# Fitting a minibinder to a DksA/TraR zinc finger protein

This site asks a binder to handle several kinds of chemistry at once: a helix lined with glutamates, a polar stretch broken by an isoleucine, and a patch where an arginine sits among aromatic and aliphatic side chains. Burying any of these charges costs solvation energy unless a partner takes the place of water. The target is a bacterial DksA/TraR C4-type zinc finger domain-containing protein, and the design is an 83-residue minibinder.

Target sequence: MTKTEKQQLRKIIALRIEETKEEIAELQELVKPIPLDASIGRISRMDAINNKTINESSLREKKQQLKKLERALDNSESDSFGVCTKCGGEIPFGRLEYMPHTTRCVNCVG

Starting binder: SLERIFLRELKRFEEFEKSLIEKYGKKLSEEERKEYEEFRKDFYGLIEEIYKYVPNRSLAFKKGMKVIEEGGEFLNQLFLPNQ

All structures and binding effects described here come from a prediction model, not from laboratory measurement.

At the start, binder helix 1 runs along the target's glutamates and reaches target Tyr98. Binder helix 3 spans from target Ile54 to the patch around target Arg95 and Val106. Each step modifies the running best and is judged against it.

## Polar and charged contacts on both helices

Step 1. If N76Q is tested, it should come out ahead of the starting design. In binder helix 3, Asn76 hydrogen-bonds to target Arg95 and rests against target Val106. Gln76 keeps the bond and shifts its packing onto Arg95, plausibly helped by its extra methylene. Elsewhere, binder Lys62 gains a hydrogen bond to target Ser58, while binder Asn56 loses one to target Asn51. N76Q is carried forward.

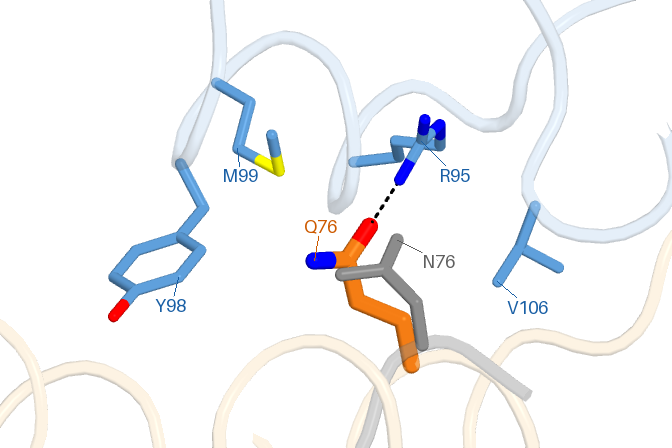
N76Q, with the old side chain in gray, the new one in orange, and target Arg95, Tyr98, Met99 and Val106 in blue. Throughout, dashed lines are the polar contacts of just the one model drawn; the text counts only contacts that most of the models share.

Step 2. The interface made by R4Y+N56F is predicted to be about as good as that of the running best. In helix 1, Tyr4 gives up the arginine's salt bridge to target Glu26. In a binder loop, Phe56 reaches target Arg42, where the asparagine only grazed other residues. Gains and losses may cancel, and neither substitution is kept.

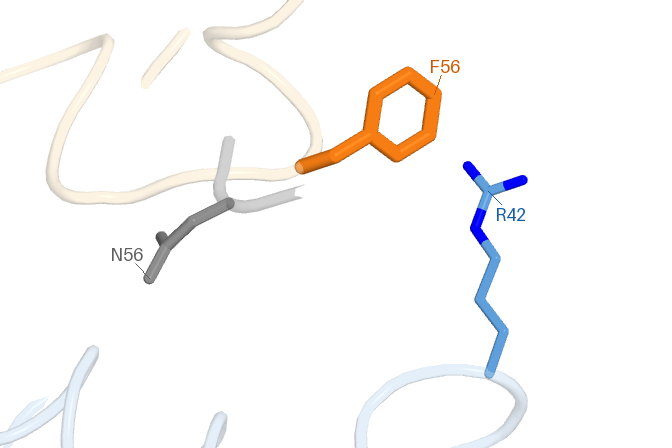
N56F beside target Arg42, with the old binder laid onto the new pose.

Step 3. If R12D is made, binding is expected to be far poorer. Binder Arg12 lies against target Arg16 and Tyr98, despite sharing a charge with the former. The aspartate variant cannot be placed reliably, so its contacts are unknown. A short acid may lack the necessary reach and be repelled by the target's glutamates. Arg12 stays.

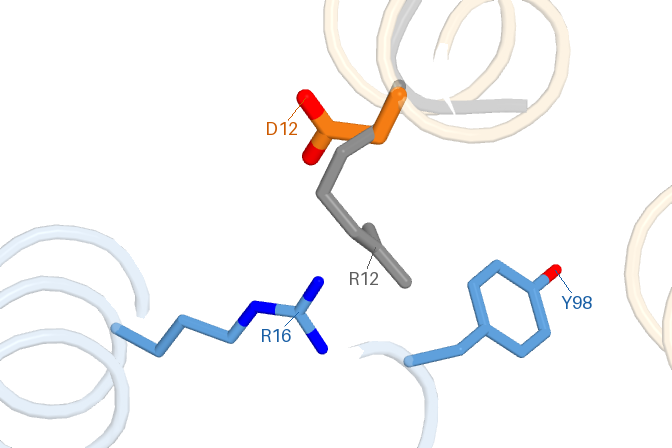
R12D with target Arg16 and Tyr98.

Step 4. Once I5V+Q77E is in the sequence, predicted affinity is much lower. Binder Ile5 touches target Glu23 and Leu27, but the smaller valine reaches only Glu23. On helix 3, Glu77 loses most of the glutamine's contact with target Val106. Packing thins at two separate places, so the cost cannot be assigned to either. Both substitutions are dropped.

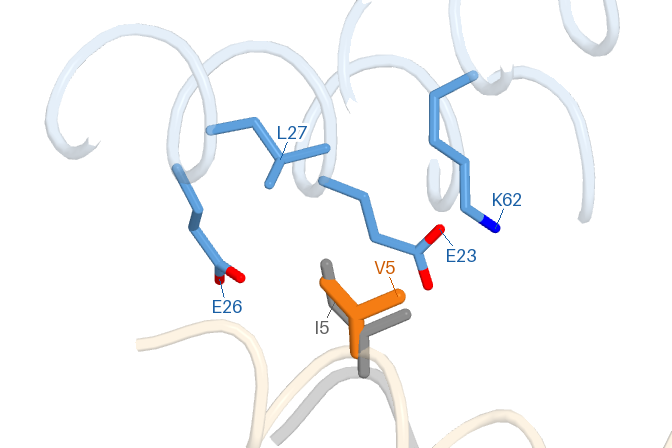
I5V with target Glu23, Glu26, Leu27 and Lys62.

Step 5. If tested, R8E+K62E should fall far behind the running best. Binder Arg8 forms salt bridges with target Glu23 and Glu26, and binder Lys62 with target Glu61. With both charges reversed, no dependable binding arrangement emerges. Repulsion between acids is the likely cause, though the two positions are not separated here. The pair is discarded.

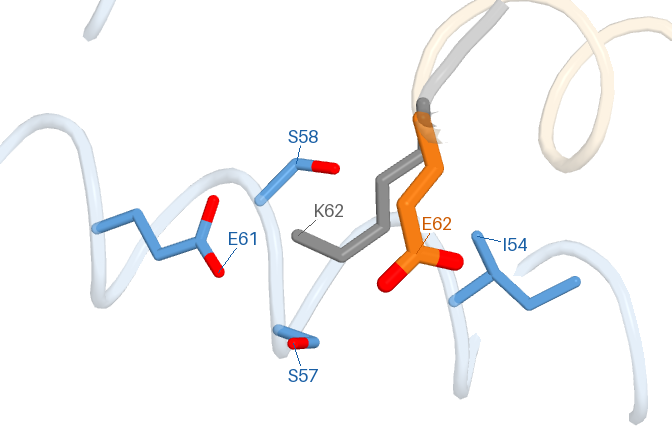
K62E with target Ile54, Ser57, Ser58 and Glu61.

## Packing at target Tyr98, Val106 and Leu27

Step 6. The modelled interface for F16M is worse than that of the running best. Both side chains meet target Tyr98 from binder helix 1, but a rigid ring may suit the tyrosine better than a flexible thioether does. Contacts on binder helix 3 also shift, including loss of the hydrogen bond to target Ser58. Phe16 stays.

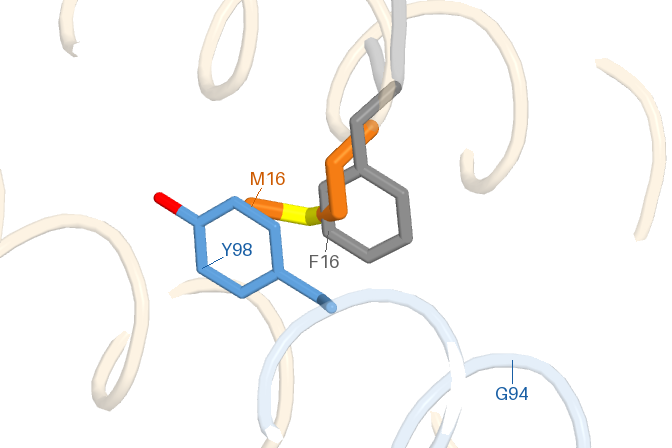
F16M with target Gly94 and Tyr98.

Step 7. If Q77D is made, binding is predicted to be poorer. Binder Gln77 sits against target Val106, which aspartate scarcely reaches, and neighbouring binder Gln76 loses its packing against target Arg95. A negative charge beside this nonpolar spot may be the trouble, which would also fit Q77E in step 4. Gln77 is retained.

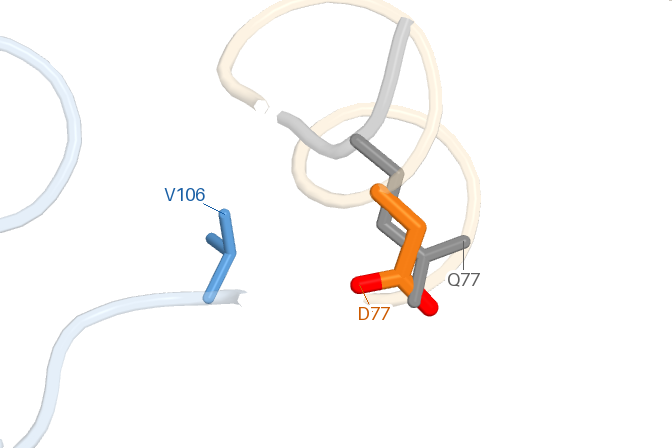
Q77D with target Val106.

Step 8. With I5V+E9G in the sequence, computed affinity is lower. Binder Val5 again misses target Leu27. Gly9 removes an awkward approach of binder Glu9 to target Glu23, but also its salt bridge to target Lys62, and glycine tends to loosen helices. Any of these losses could contribute, and neither substitution is kept.

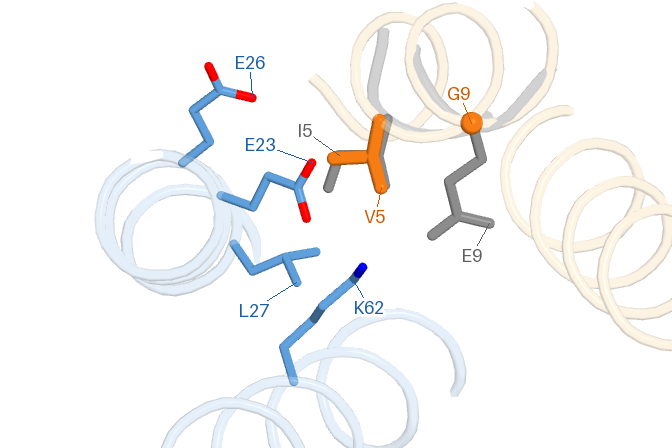
I5V+E9G with target Glu23, Glu26, Leu27 and Lys62.

## Around target Glu61 and the acidic helix

Step 9. If K62Y+P81K is tested, it should rank ahead of the running best. Binder Tyr62 trades the lysine's salt bridge to target Glu61 for a hydrogen bond and lies across target Ile54, Ser57, Ser58 and Glu61. Binder Lys66 takes over the salt bridge. Lys81 only brushes target Val106 and Asn107, where proline had no lasting contact. The ring's broad coverage is a plausible explanation, but it is not isolated. Both substitutions are carried forward.

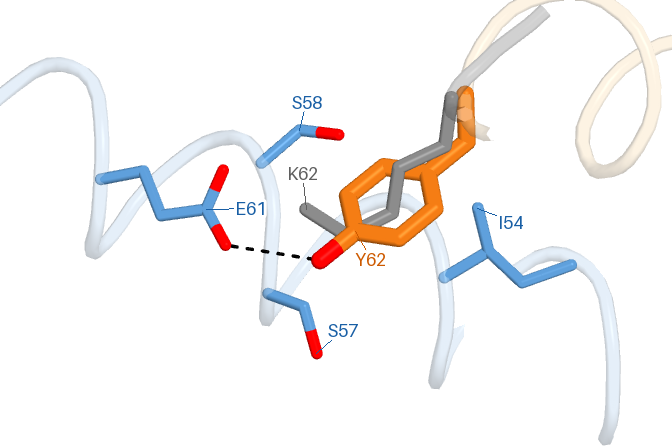
K62Y with target Ile54, Ser57, Ser58 and Glu61.

Step 10. R8F is expected to give a worse interface than the running best. Binder Arg8 now pairs with target Glu22 and Glu23 and hydrogen-bonds to the backbone of target Glu19. Phenylalanine retains only packing against Glu19. Bulk alone apparently cannot replace a positive hydrogen-bond donor among these acids, and Arg8 stays.

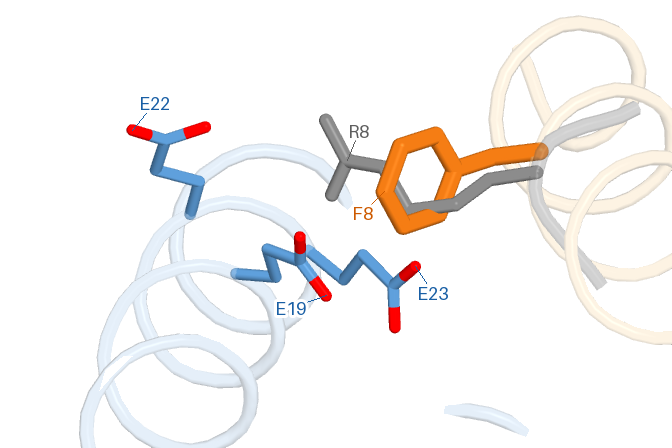
R8F with target Glu19, Glu22 and Glu23.

Step 11. If I5K+K66R is made, modelled binding is far poorer. Binder Arg66 preserves the salt bridge to target Glu61. Lys5 loses the isoleucine's contact with target Leu27 and touches target Glu23 without forming a salt bridge, while binder Glu9 loses its bridge to target Lys62. The contacts point toward position 5, although Arg66 cannot be cleared. Both are dropped.

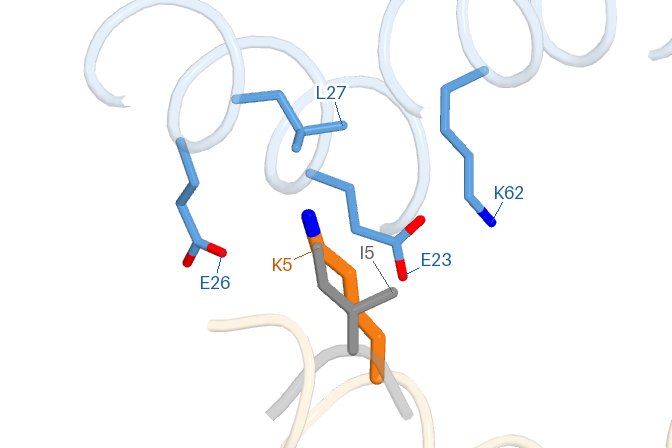
I5K with target Glu23, Glu26, Leu27 and Lys62.

## The target's Arg95 patch and the interface rim

Step 12. Once R12P+Q76Y is in place, expected affinity falls sharply. Beforehand, binder Arg12 rests on target Arg16, and binder Gln76 bonds to target Arg95 and touches target Met99. The variant has no trustworthy placement from which to read contacts. Proline may disrupt helix 1, or tyrosine may crowd the patch. Neither is retained.

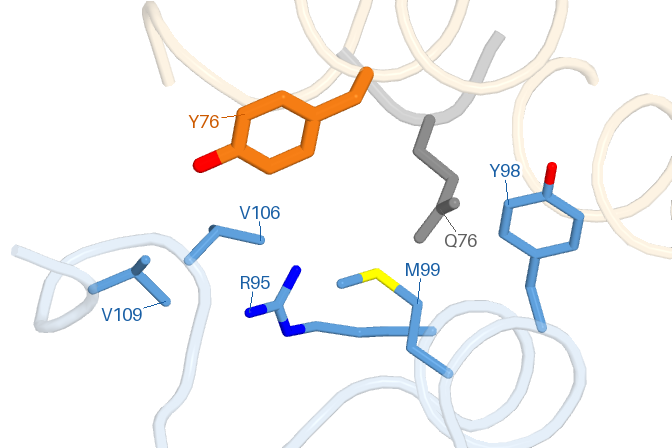
Q76Y with target Arg95, Tyr98, Met99, Val106 and Val109.

Step 13. If S1L is tested, it should trail the running best. At the binder's N-terminus, serine hardly meets target Leu30, whereas leucine packs against both it and target Glu26. Other contacts appear too, but binder Ile5 leaves target Leu27, and binder Tyr62 stops packing against target Glu61. Gains at the rim may come at the expense of more useful contacts. Ser1 stays.

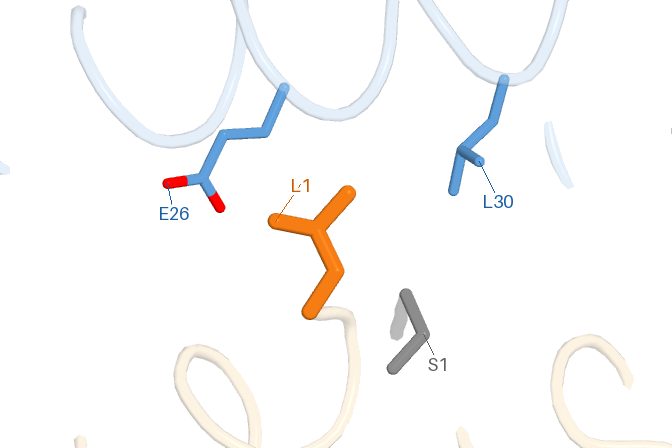
S1L with target Glu26 and Leu30.

Step 14. The predicted interface for Q77W is level with that of the running best. Binder Gln77 now hydrogen-bonds to the backbone of target Val106, while tryptophan only skims that residue. Binder Leu80 picks up target Pro92. The hydrogen bond seems dispensable, at least when the replacement is uncharged. The running best is unchanged.

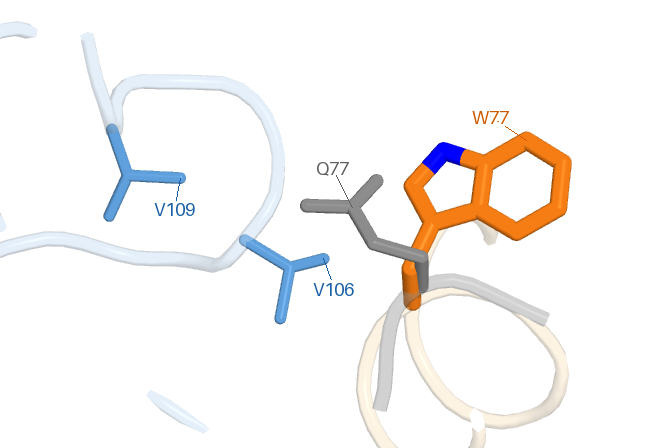
Q77W with target Val106 and Val109.

Step 15. If L80I is made, binding is predicted to be much poorer. Near the end of binder helix 3, Leu80 contacts target Arg95 and Val106, but isoleucine keeps only Val106. Binder Gln76 also loses target Met99, and binder Gln77 its hydrogen bond. Since the two side chains are isomers, shape is the probable cause: branching nearer the backbone may unsettle this end of the helix. Leu80 stays.

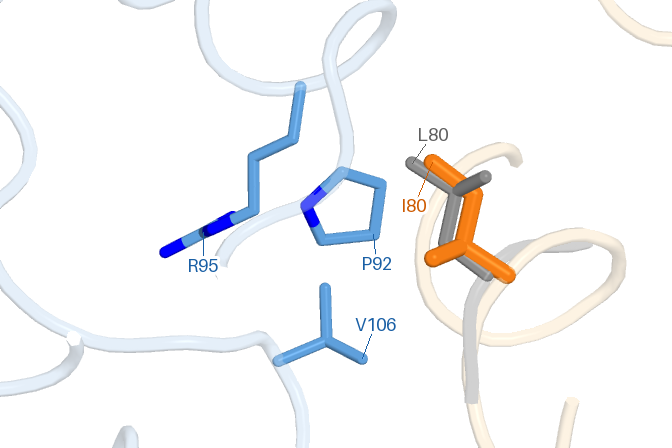
L80I with target Pro92, Arg95 and Val106.

Step 16. With K23R in the sequence, computed affinity is essentially unchanged. Lys23 on binder helix 1 has no consistent partner, while arginine reaches target Phe93. This peripheral contact seems to add little, and the substitution is not adopted.

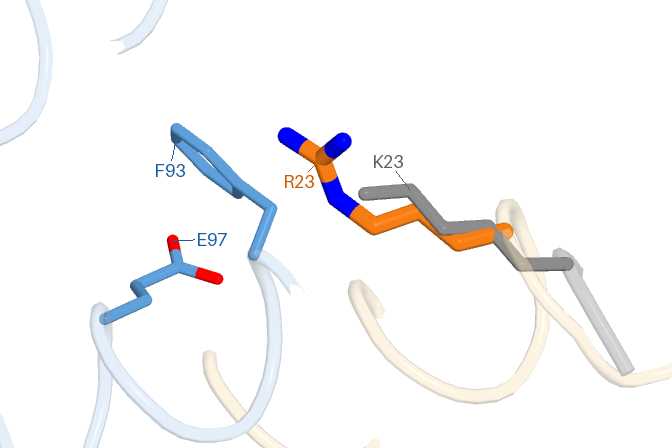
K23R with target Phe93 and Glu97.

## Contacts at target Leu27, Arg95 and Asn51

Step 17. If I5M+Q76S is tested, it should come out ahead of the running best. Binder Met5 keeps the isoleucine's contacts with target Glu23 and Leu27 and adds Glu26. Ser76 gives up target Met99 but still hydrogen-bonds to target Arg95. Binder Arg8 and Arg12 both gain salt bridges to target Glu19, and the backbone of binder Ser1 bonds to target Glu26. Helix 1 may be better seated, though neither substitution can be credited alone. Both are carried forward.

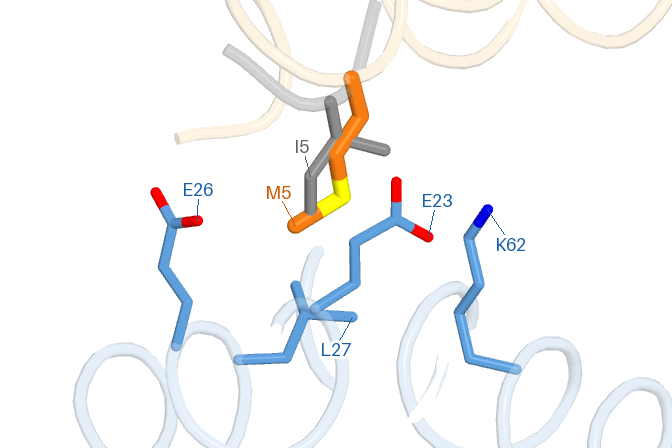
I5M with target Glu23, Glu26, Leu27 and Lys62.

Step 18. The interface for N56S+K63L is expected to roughly equal that of the running best. Binder Ser56 lacks the hydrogen bond to target Asn51 that Asn56 has regained, and position 63 on helix 3 makes no stable contact as lysine or leucine. The loop's bond appears to matter little. Neither substitution is kept.

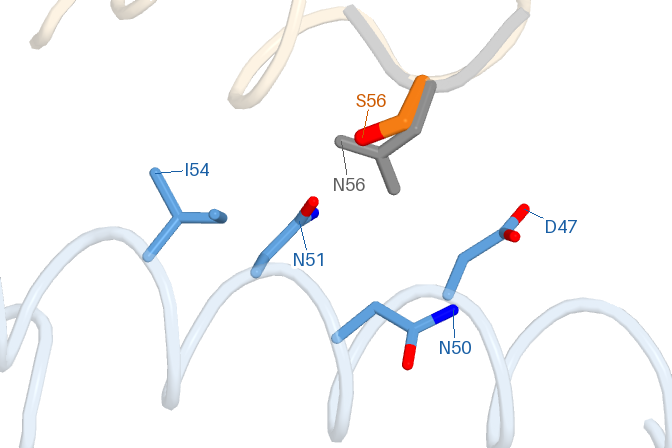
N56S with target Asp47, Asn50, Asn51 and Ile54.

## The whole interface

The best design overall carries I5M+K62Y+N76S+P81K relative to the start, with position 76 passing through glutamine. It is predicted to bind far better than the starting design, and its interface is modelled with confidence.

Final binder: SLERMFLRELKRFEEFEKSLIEKYGKKLSEEERKEYEEFRKDFYGLIEEIYKYVPNRSLAFYKGMKVIEEGGEFLSQLFLKNQ

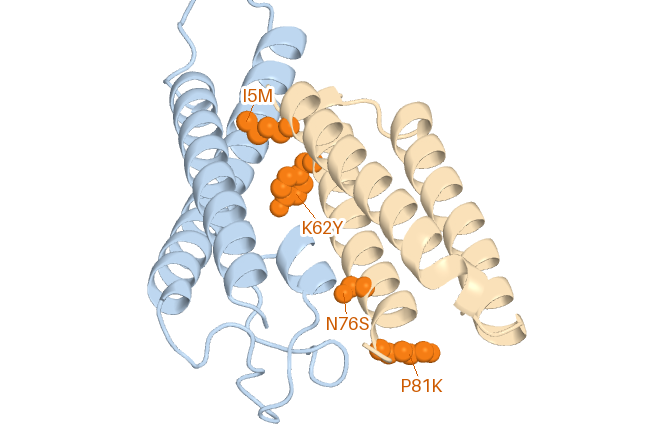
The final complex, with the target in pale blue, the binder in pale orange, and side chains that differ from the start as orange spheres.

On binder helix 1, the predictions favor long, positive side chains facing the target's acids: Arg8 against target Glu19, Glu22 and Glu23, and Arg12 against target Glu19, Arg16 and Tyr98. They also favor a nonpolar residue at position 5 that reaches target Leu27, such as methionine or isoleucine, although this position only ever changes alongside another. Against target Tyr98, an aromatic Phe16 is preferred to methionine.

On binder helix 3, the favored arrangement spreads Tyr62 over the target surface from Ile54 to Glu61, with Lys66 supplying the salt bridge. Position 76 suits a polar side chain that hydrogen-bonds to target Arg95, position 77 an uncharged one, and position 80 the particular shape of leucine. Binder positions 4, 23, 56 and 63 appear more tolerant.

The predictions argue against acids at binder positions 12 and 77, reversing the charges at 8 and 62 together, and isoleucine at 80. Variants with glycine or proline in helix 1 also fare worse, though each carries a second substitution. Extra bulk at the rim brings no predicted gain here, so a new contact is best judged together with those it displaces.